# A nanobody against a DUF1569 domain protein

The surface covered by this nanobody is largely helical, with small and nonpolar side chains set among charged ones and loops around its edge. It belongs to the target, a DUF1569 domain-containing protein from Phycisphaerae. All structures and binding effects here come from calculation rather than experiment.

Target: MGYDKSAWHPREYKDLDALRAELDRFEQAHAAGTLKTTGSWSAGQILEHCAKFMGFSYDGFEARVPWFITAVGICVFKPMLGKSHMKPGIKLPAKAASLMPRDAVDFEEGMAAMRTQLNRIEAGEQMTQRSPVLGKMRHEQWVLLHLDHCRLHFGFIQCG

Starting nanobody: QVQLQESGGGLVQAGGSLRLSCAASGTFVKYDPMGWYRQAPGKEREFVATIYSNGYAKYADSVKGRFTISRDNAKNTVYLQMNSLKPEDTAVYYCAVDRYGGRGSSGDYVYWGQGTQVTVSS

The predicted pose of the binder on its target:
């Protein structure tokens, strides 16, 4: 099952500063009452989901996958970091329940979670935990992955 | 492992005030939301308040305007100032660290303290 192309408008984030600027844009639209979403998740849920994924990259993932999935991830998908982009409509495994947002997440809660995880970088923390799918990861690789992951999900958020 | 120690509970008359404290120790991620839940006898544990590291706080409707949550990130301590207490506030109050929104595939990402009793007499 695909996605409604008219409902998904991703924006490119070249670095973390661009991501922070996008969060500021979301806050301005929320305060103005013009923020909306086109997918099944609210903006708060989208922000919480991205924040959870980022948090695990600092602190570690509990999820495990068969070794051959990781081998494919390392050999095929990890080299593509920063070179190609995730597509919407790709289904996550059912075991990804730890990444699901709560059933109801206020915009302010989601934003607080997201900024908290971004601010850990400014405090000098490194994202160096292993990815279940991509294996060992350097901080810079995690940054590339998070920029693309946010691009994917934030494409369902409209500011007006 | 995260260790949470509550303090400040006790017996107070209706209309009175108490201030709860919760100190985190052990392996602790200081950026995680911290908060309070409570459980009265025979009832399910219920949400009271949560505070994020940036200061954003959320409250249950039943305590809005009466309770104030705050945190001292340097001390890894969260506080709950409880004013205008009612007999309905009587419960064991639990400190919690709610890592990543409280859900996980292998279990709960919420870490709990042992609880402190608050009793509000009429």

Residues are numbered sequentially along each chain, not by an antibody scheme. Each round mutates the incumbent, the best design so far, and is compared with it.

Round 1. Y56N + Y100L + S106N comes out far behind in the prediction. In the starting binder, Tyr56 of CDR2 lies against target Glu108 and Glu109. Tyr100 of CDR3 covers target Lys52, Gly55, Phe56 and Asp59, hydrogen-bonding to the last, while binder Ser106 has no lasting contact. The variant has no reliable pose. Losing two rings is a plausible cause, but the mutations cannot be judged separately.

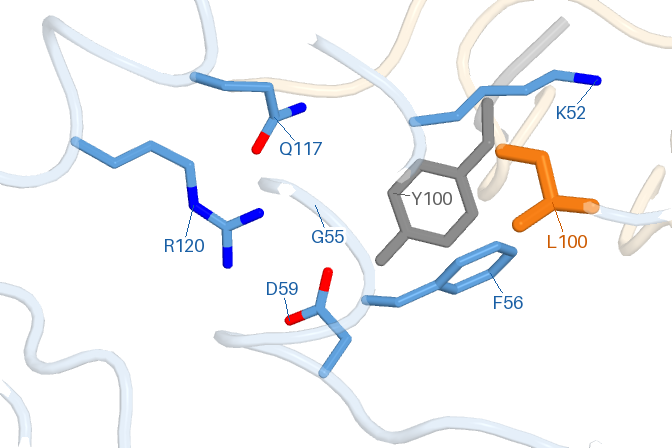
Y100L, overlaid on the earlier pose near target Lys52, Gly55, Phe56 and Asp59, with the old side chain gray, the new one orange and target residues blue. Throughout, dashed lines are the polar contacts of just the one model drawn; the discussion ignores those that don't recur across predictions.

Round 2. Y52L is predicted to destabilize the complex. The binder's Tyr52, in CDR2, rests on target Glu109 and Ala112, and with leucine the nanobody cannot be placed with confidence. Leucine keeps the hydrophobicity but has neither a flat ring nor a hydroxyl, so nonpolar character alone seems insufficient here.

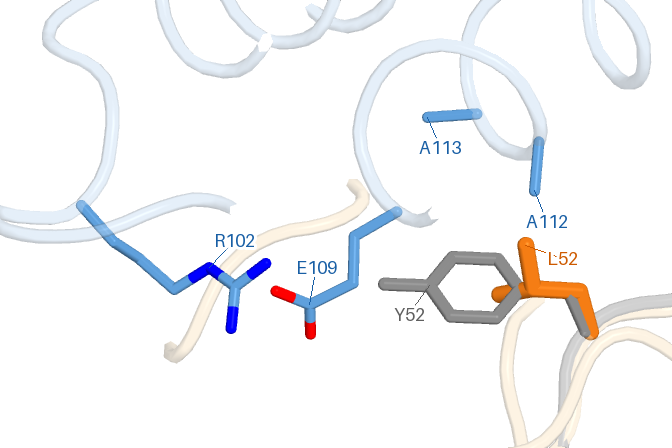
Y52L, overlaid on the earlier pose beside target Arg102, Glu109, Ala112 and Ala113.

Round 3. N54E comes out ahead in the prediction and becomes the incumbent. This CDR2 residue touches target Ala112 both before and after, so its contacts do not explain the gain. Glutamate is longer and negatively charged, which might suit the nearby target Arg115, though no salt bridge is seen.

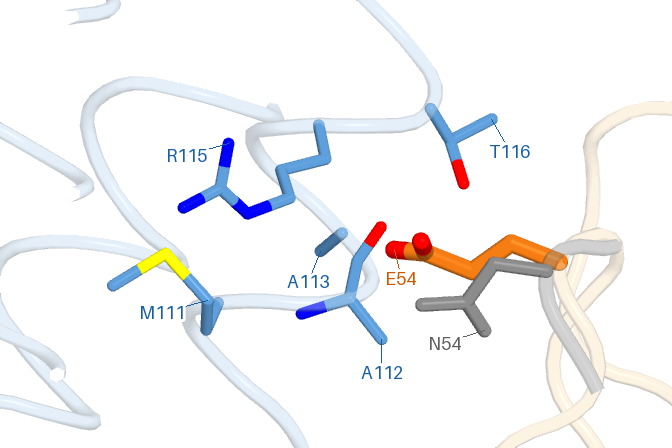
N54E beside target Ala112, Arg115 and Thr116.

Round 4. With F28S + E54D + Y109R, the complex is predicted to be much less stable. In the incumbent, Phe28 of CDR1 leans on target Asp59, and Glu54 on target Ala112. Tyr109 of CDR3 meets target Phe56, Glu62 and Ser98 and hydrogen-bonds to Glu62. The variant sheds two rings and shortens the acid, and no dependable pose emerges to show which matters most.

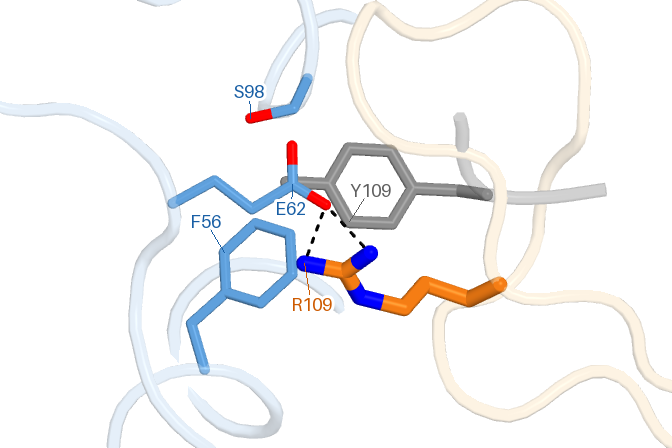
Y109R with target Phe56, Glu62 and Ser98.

Round 5. Y100V falls behind in the prediction. The incumbent's Tyr100 lies across target Lys52, Gly55 and Phe56, with hydrogen bonds to the Gly55 backbone and to Asp59. Valine can form neither bond with its side chain, and it touches target Glu48 and Lys52 instead. The pose shifts, and binder Tyr109 loses its hydrogen bond to target Glu62. In this setting, the smaller residue apparently finds too little contact to offset those losses.

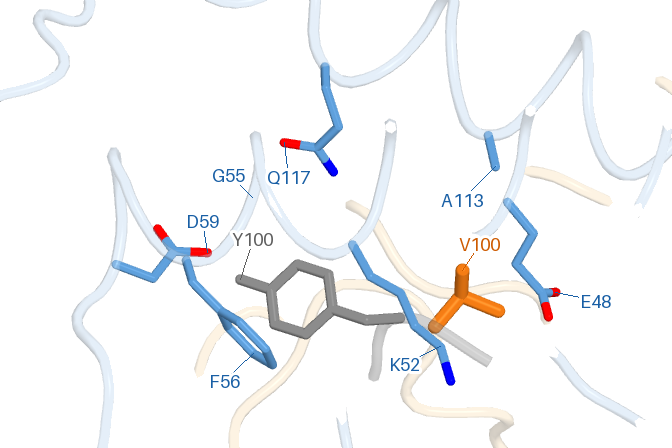
Y100V among target Glu48, Lys52, Gly55, Phe56 and Asp59.

Round 6. F28I + Y56R + G104V is predicted to destabilize the complex severely. It replaces the binder's rings against target Asp59 and against Glu108 and Glu109, and enlarges a CDR3 glycine that grazes target Ala97. Arginine might seem a natural partner for two glutamates, but this combination yields no credible pose in which to look for such a pairing.

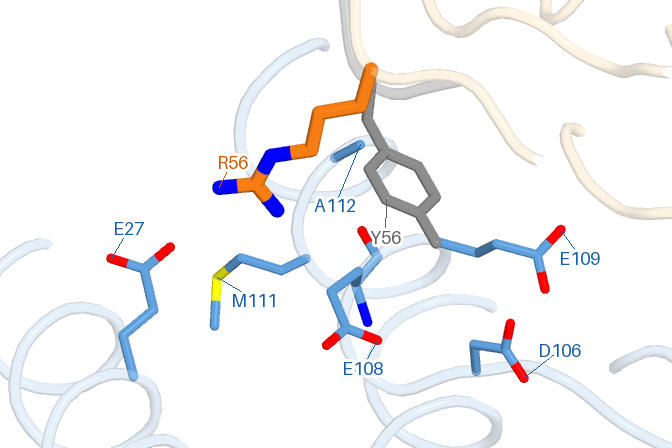
Y56R, overlaid on the earlier pose near target Asp106, Glu108, Glu109 and Ala112.

Round 7. R103V leaves the prediction about level, and the incumbent stays. Binder Arg103, in CDR3, contacts target Arg102 and Asp103 and forms a salt bridge with the aspartate. Valine only brushes Arg102. The bridge may be worth little because water competes for the charges, or because its attraction is offset by the neighboring target arginine.

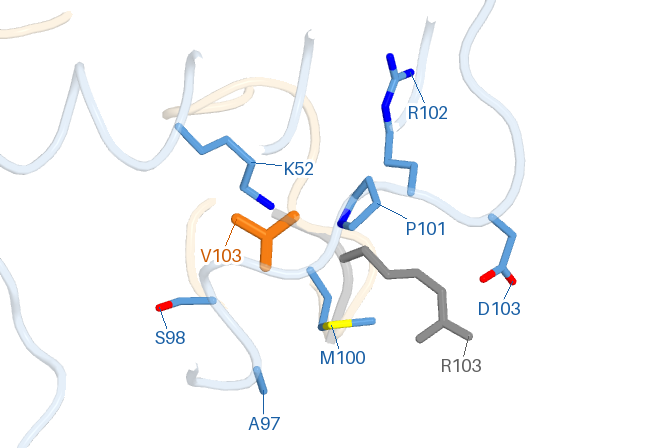
R103V near target Arg102 and Asp103.

Round 8. The prediction puts F28Y + Y52N + G104Y far behind. The incumbent's Tyr52 hydrogen-bonds to target Arg102 and Glu109 while covering Glu109, Ala112 and Ala113, a span that asparagine is probably too short to match. The variant also adds a hydroxyl to the ring beside target Asp59 and a large side chain near target Ala97. Without a trustworthy pose, the cause remains open.

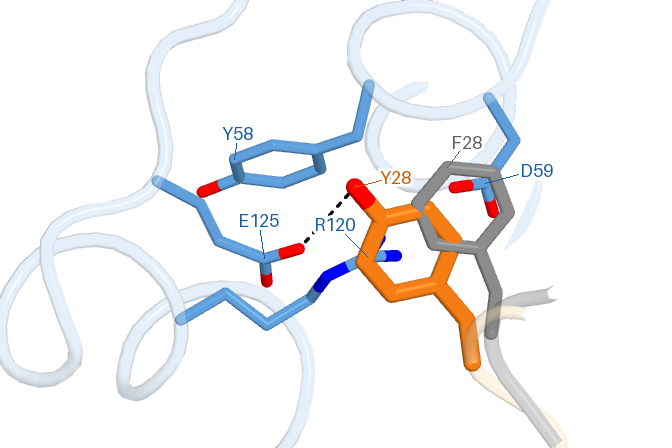
F28Y with target Tyr58, Asp59, Arg120 and Glu125.

Round 9. For Y31S + Y52F + Y56T, a large destabilization is predicted. Binder Tyr31, in CDR1, lies against target Thr116, Arg120 and Glu125 and hydrogen-bonds to Glu125, whereas serine scarcely reaches the first two. Binder Phe52 keeps the ring's packing but loses both hydrogen bonds, and Thr56 trades target Glu108 and Glu109 for Ala112. Elsewhere, binder Phe28 leaves target Asp59, and binder Ser53 loses its hydrogen bond to target Thr116. Binder Tyr109 exchanges its bond to target Glu62 for one to the Gly60 backbone. The cost probably reflects several of these losses.

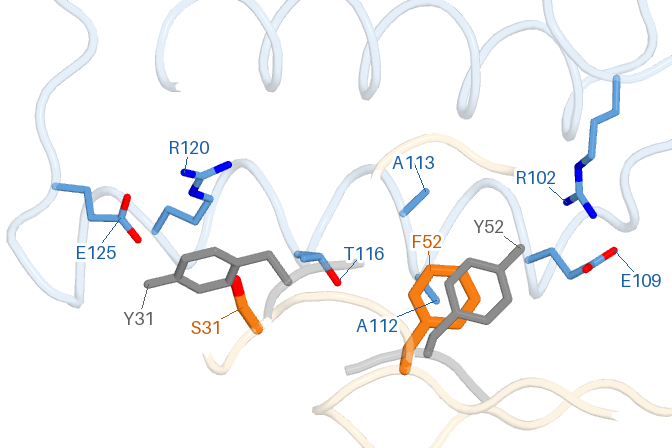
Y52F and Y31S with target Arg102, Glu109, Ala112, Thr116, Arg120 and Glu125.

Round 10. R99L comes out behind in the prediction. Binder Arg99, in CDR3, forms a salt bridge with target Asp59, while leucine finds no consistent partner. Binder Tyr109 also loses its packing and hydrogen bond with target Glu62. Unlike the bridge in round 7, this one seems to matter, perhaps because it holds the rest of the loop in place.

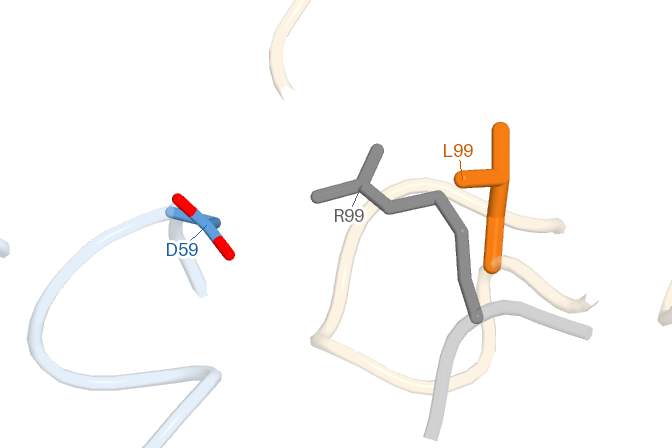
R99L with target Asp59.

Round 11. Y52L, now in the Glu54 background, is predicted to destabilize the complex greatly. Leucine cannot supply the tyrosine's hydrogen bonds to target Arg102 and Glu109, and it probably fits less well over Ala112 and Ala113. As in round 2, the pose is unresolved, so two single-mutation comparisons now favor tyrosine.

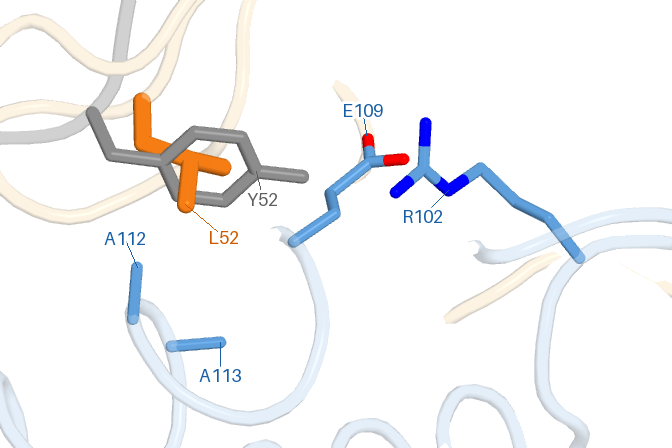
Y52L with target Arg102, Glu109, Ala112 and Ala113.

Round 12. Y31L + Y56D + D98G trails by a wide margin in the prediction. Binder Leu31 lacks the hydroxyl that bonds to target Glu125, and binder Asp56 would bring a negative charge toward target Glu108 and Glu109. The binder's Asp98 has no persistent target contact, although glycine there could loosen CDR3. With no convincing pose, each explanation is conjecture.

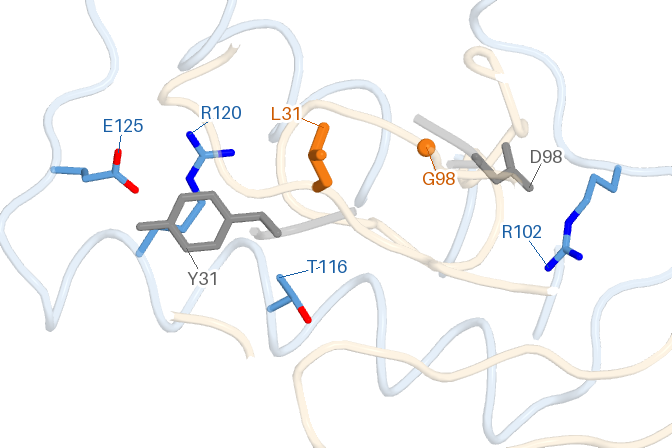
Y31L and D98G, overlaid on the earlier pose with target Arg102, Thr116, Arg120 and Glu125.

Round 13. E54N + Y56F + Y109R is predicted to be strongly destabilizing. Binder Asn54 only skims target Ala112, while Phe56 retains target Glu108 and Glu109 and adds Ala112. Binder Arg109 gives up the tyrosine's contacts with target Phe56, Glu62 and Ser98 and lands near target Lys52, a like charge. Binder Tyr100 also loses its contact with target Gly55 and its hydrogen bond to Asp59. Disruption of CDR3 and the reversal of round 3 are likelier causes than the new phenylalanine, though none is isolated.

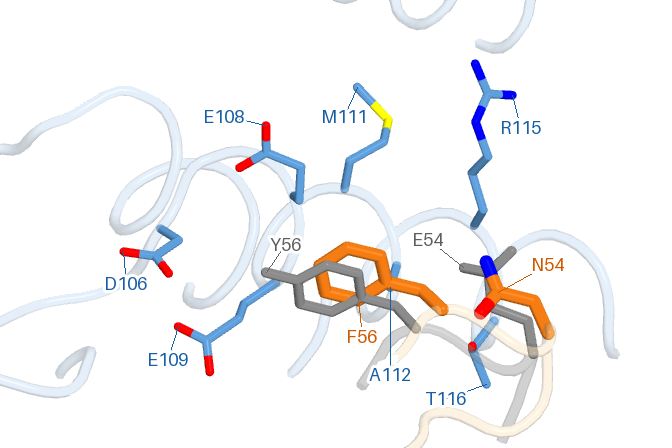
Y56F and E54N near target Glu108, Glu109, Ala112 and Arg115.

Round 14. Y56N on its own comes out far behind in the prediction. The binder loses the ring lying against target Glu108 and Glu109, and no reliable pose remains. The nonpolar stems of glutamates offer a packing surface, which a short amide presumably covers poorly. This mutation may also account for much of round 1.

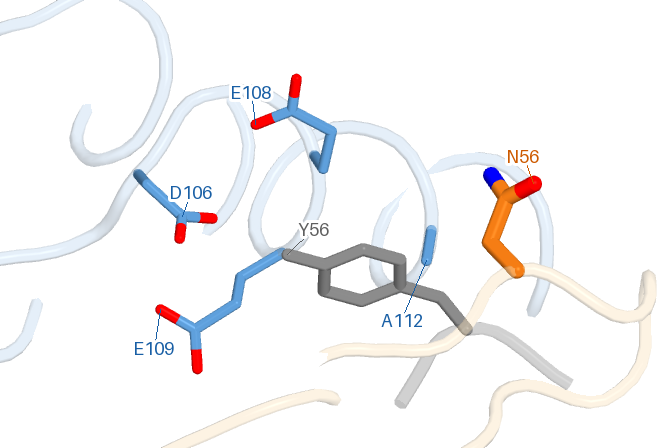
Y56N beside target Asp106, Glu108, Glu109 and Ala112.

Round 15. The prediction for E54D is a large loss of stability. Binder Glu54 rests on target Ala112, and the aspartate variant has no well-defined pose. The charge is unchanged, but the side chain is one methylene shorter. Since the similarly short asparagine also trails glutamate, reach appears important here. This mutation alone could explain round 4.

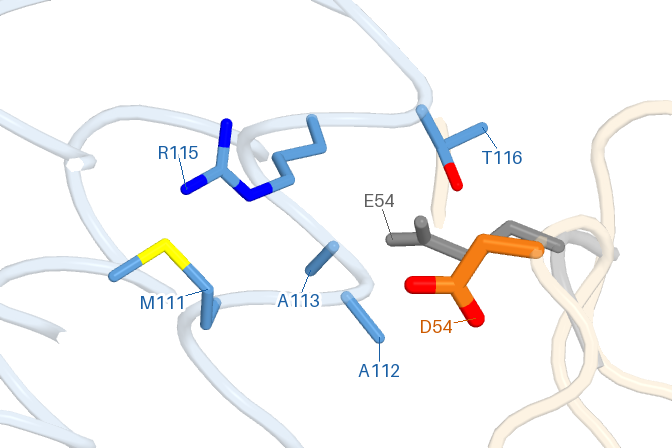
E54D near target Ala112, Arg115 and Thr116.

Round 16. K30R + Y100V + S105D is predicted to stabilize the complex and becomes the incumbent. Binder residue 30, in CDR1, has no stable target contact before or after. In CDR3, Ser105 touches target Ser98, whereas Asp105 lightly meets target Arg102. Binder Val100 lacks the tyrosine's hydrogen bonds but covers target Lys52, Gly55, Phe56 and Asp59. The pose shifts: binder Phe28 moves from target Asp59 to Ala123, Gly124 and Glu125, and binder Tyr31 leaves target Thr116 and Arg120. Valine alone is unfavorable in round 5, so the gain appears to depend on one or both accompanying mutations, perhaps through this new seating.

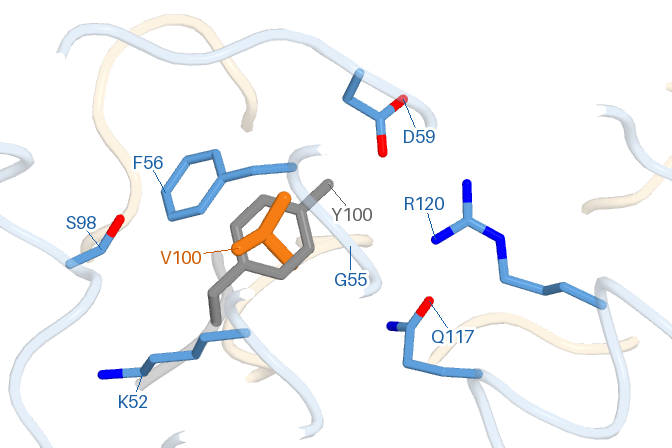
Y100V among target Lys52, Gly55, Phe56 and Asp59.

The best design overall carries K30R + N54E + Y100V + S105D. It comes out far ahead of the start in the prediction, with moderate confidence in its modelled interface.

Final nanobody: QVQLQESGGGLVQAGGSLRLSCAASGTFVRYDPMGWYRQAPGKEREFVATIYSEGYAKYADSVKGRFTISRDNAKNTVYLQMNSLKPEDTAVYYCAVDRVGGRGDSGDYVYWGQGTQVTVSS

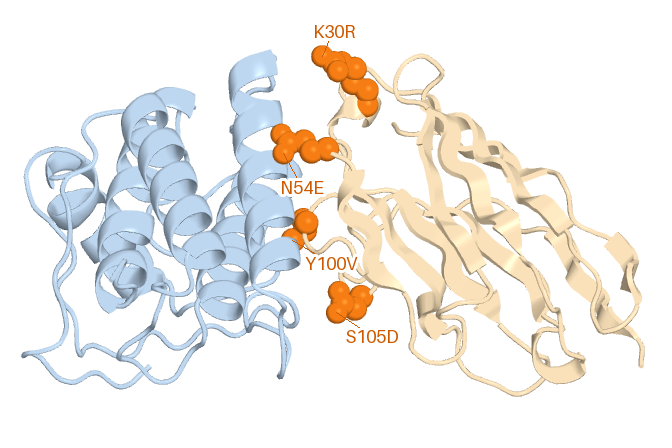
The whole final complex, with the target pale blue, the binder pale orange and side chains that differ from the start as orange spheres.

Against the target helix running from Glu108 to Ala123, the predictions favor two rings and a long acid in CDR2. Binder Tyr52 covers target Glu109, Ala112 and Ala113 and hydrogen-bonds to Glu109, with Tyr56 alongside on target Glu108, Glu109 and Ala112. In the final model, binder Glu54 reaches target Arg115 and hydrogen-bonds to Asn119. Binder Lys58 and Asp32 form salt bridges with target Asp106 and Arg120 respectively, although neither is tested by mutation.

Around target Phe56 and Asp59, the predictions favor a positive charge at binder position 99, where arginine finally bridges to both Asp59 and Glu125. Position 100 appears to need a side chain that covers target Lys52, Gly55 and Phe56, with valine succeeding only in combination. Binder Tyr109 packs and hydrogen-bonds along the neighboring target loop at Gly60 and Glu62, and Phe28 and Tyr31 meet the target around Ala123. These three rings seem worth keeping, but they are only ever changed alongside other residues. Binder position 103 looks more tolerant.

The predictions most clearly disfavor leucine at binder position 52 or 99, asparagine at 56, and a shorter side chain at 54. Although this target surface is rich in charges, the modelled complexes favor side chains with the shape and reach to lie against it, and a matching charge alone does not appear to be enough.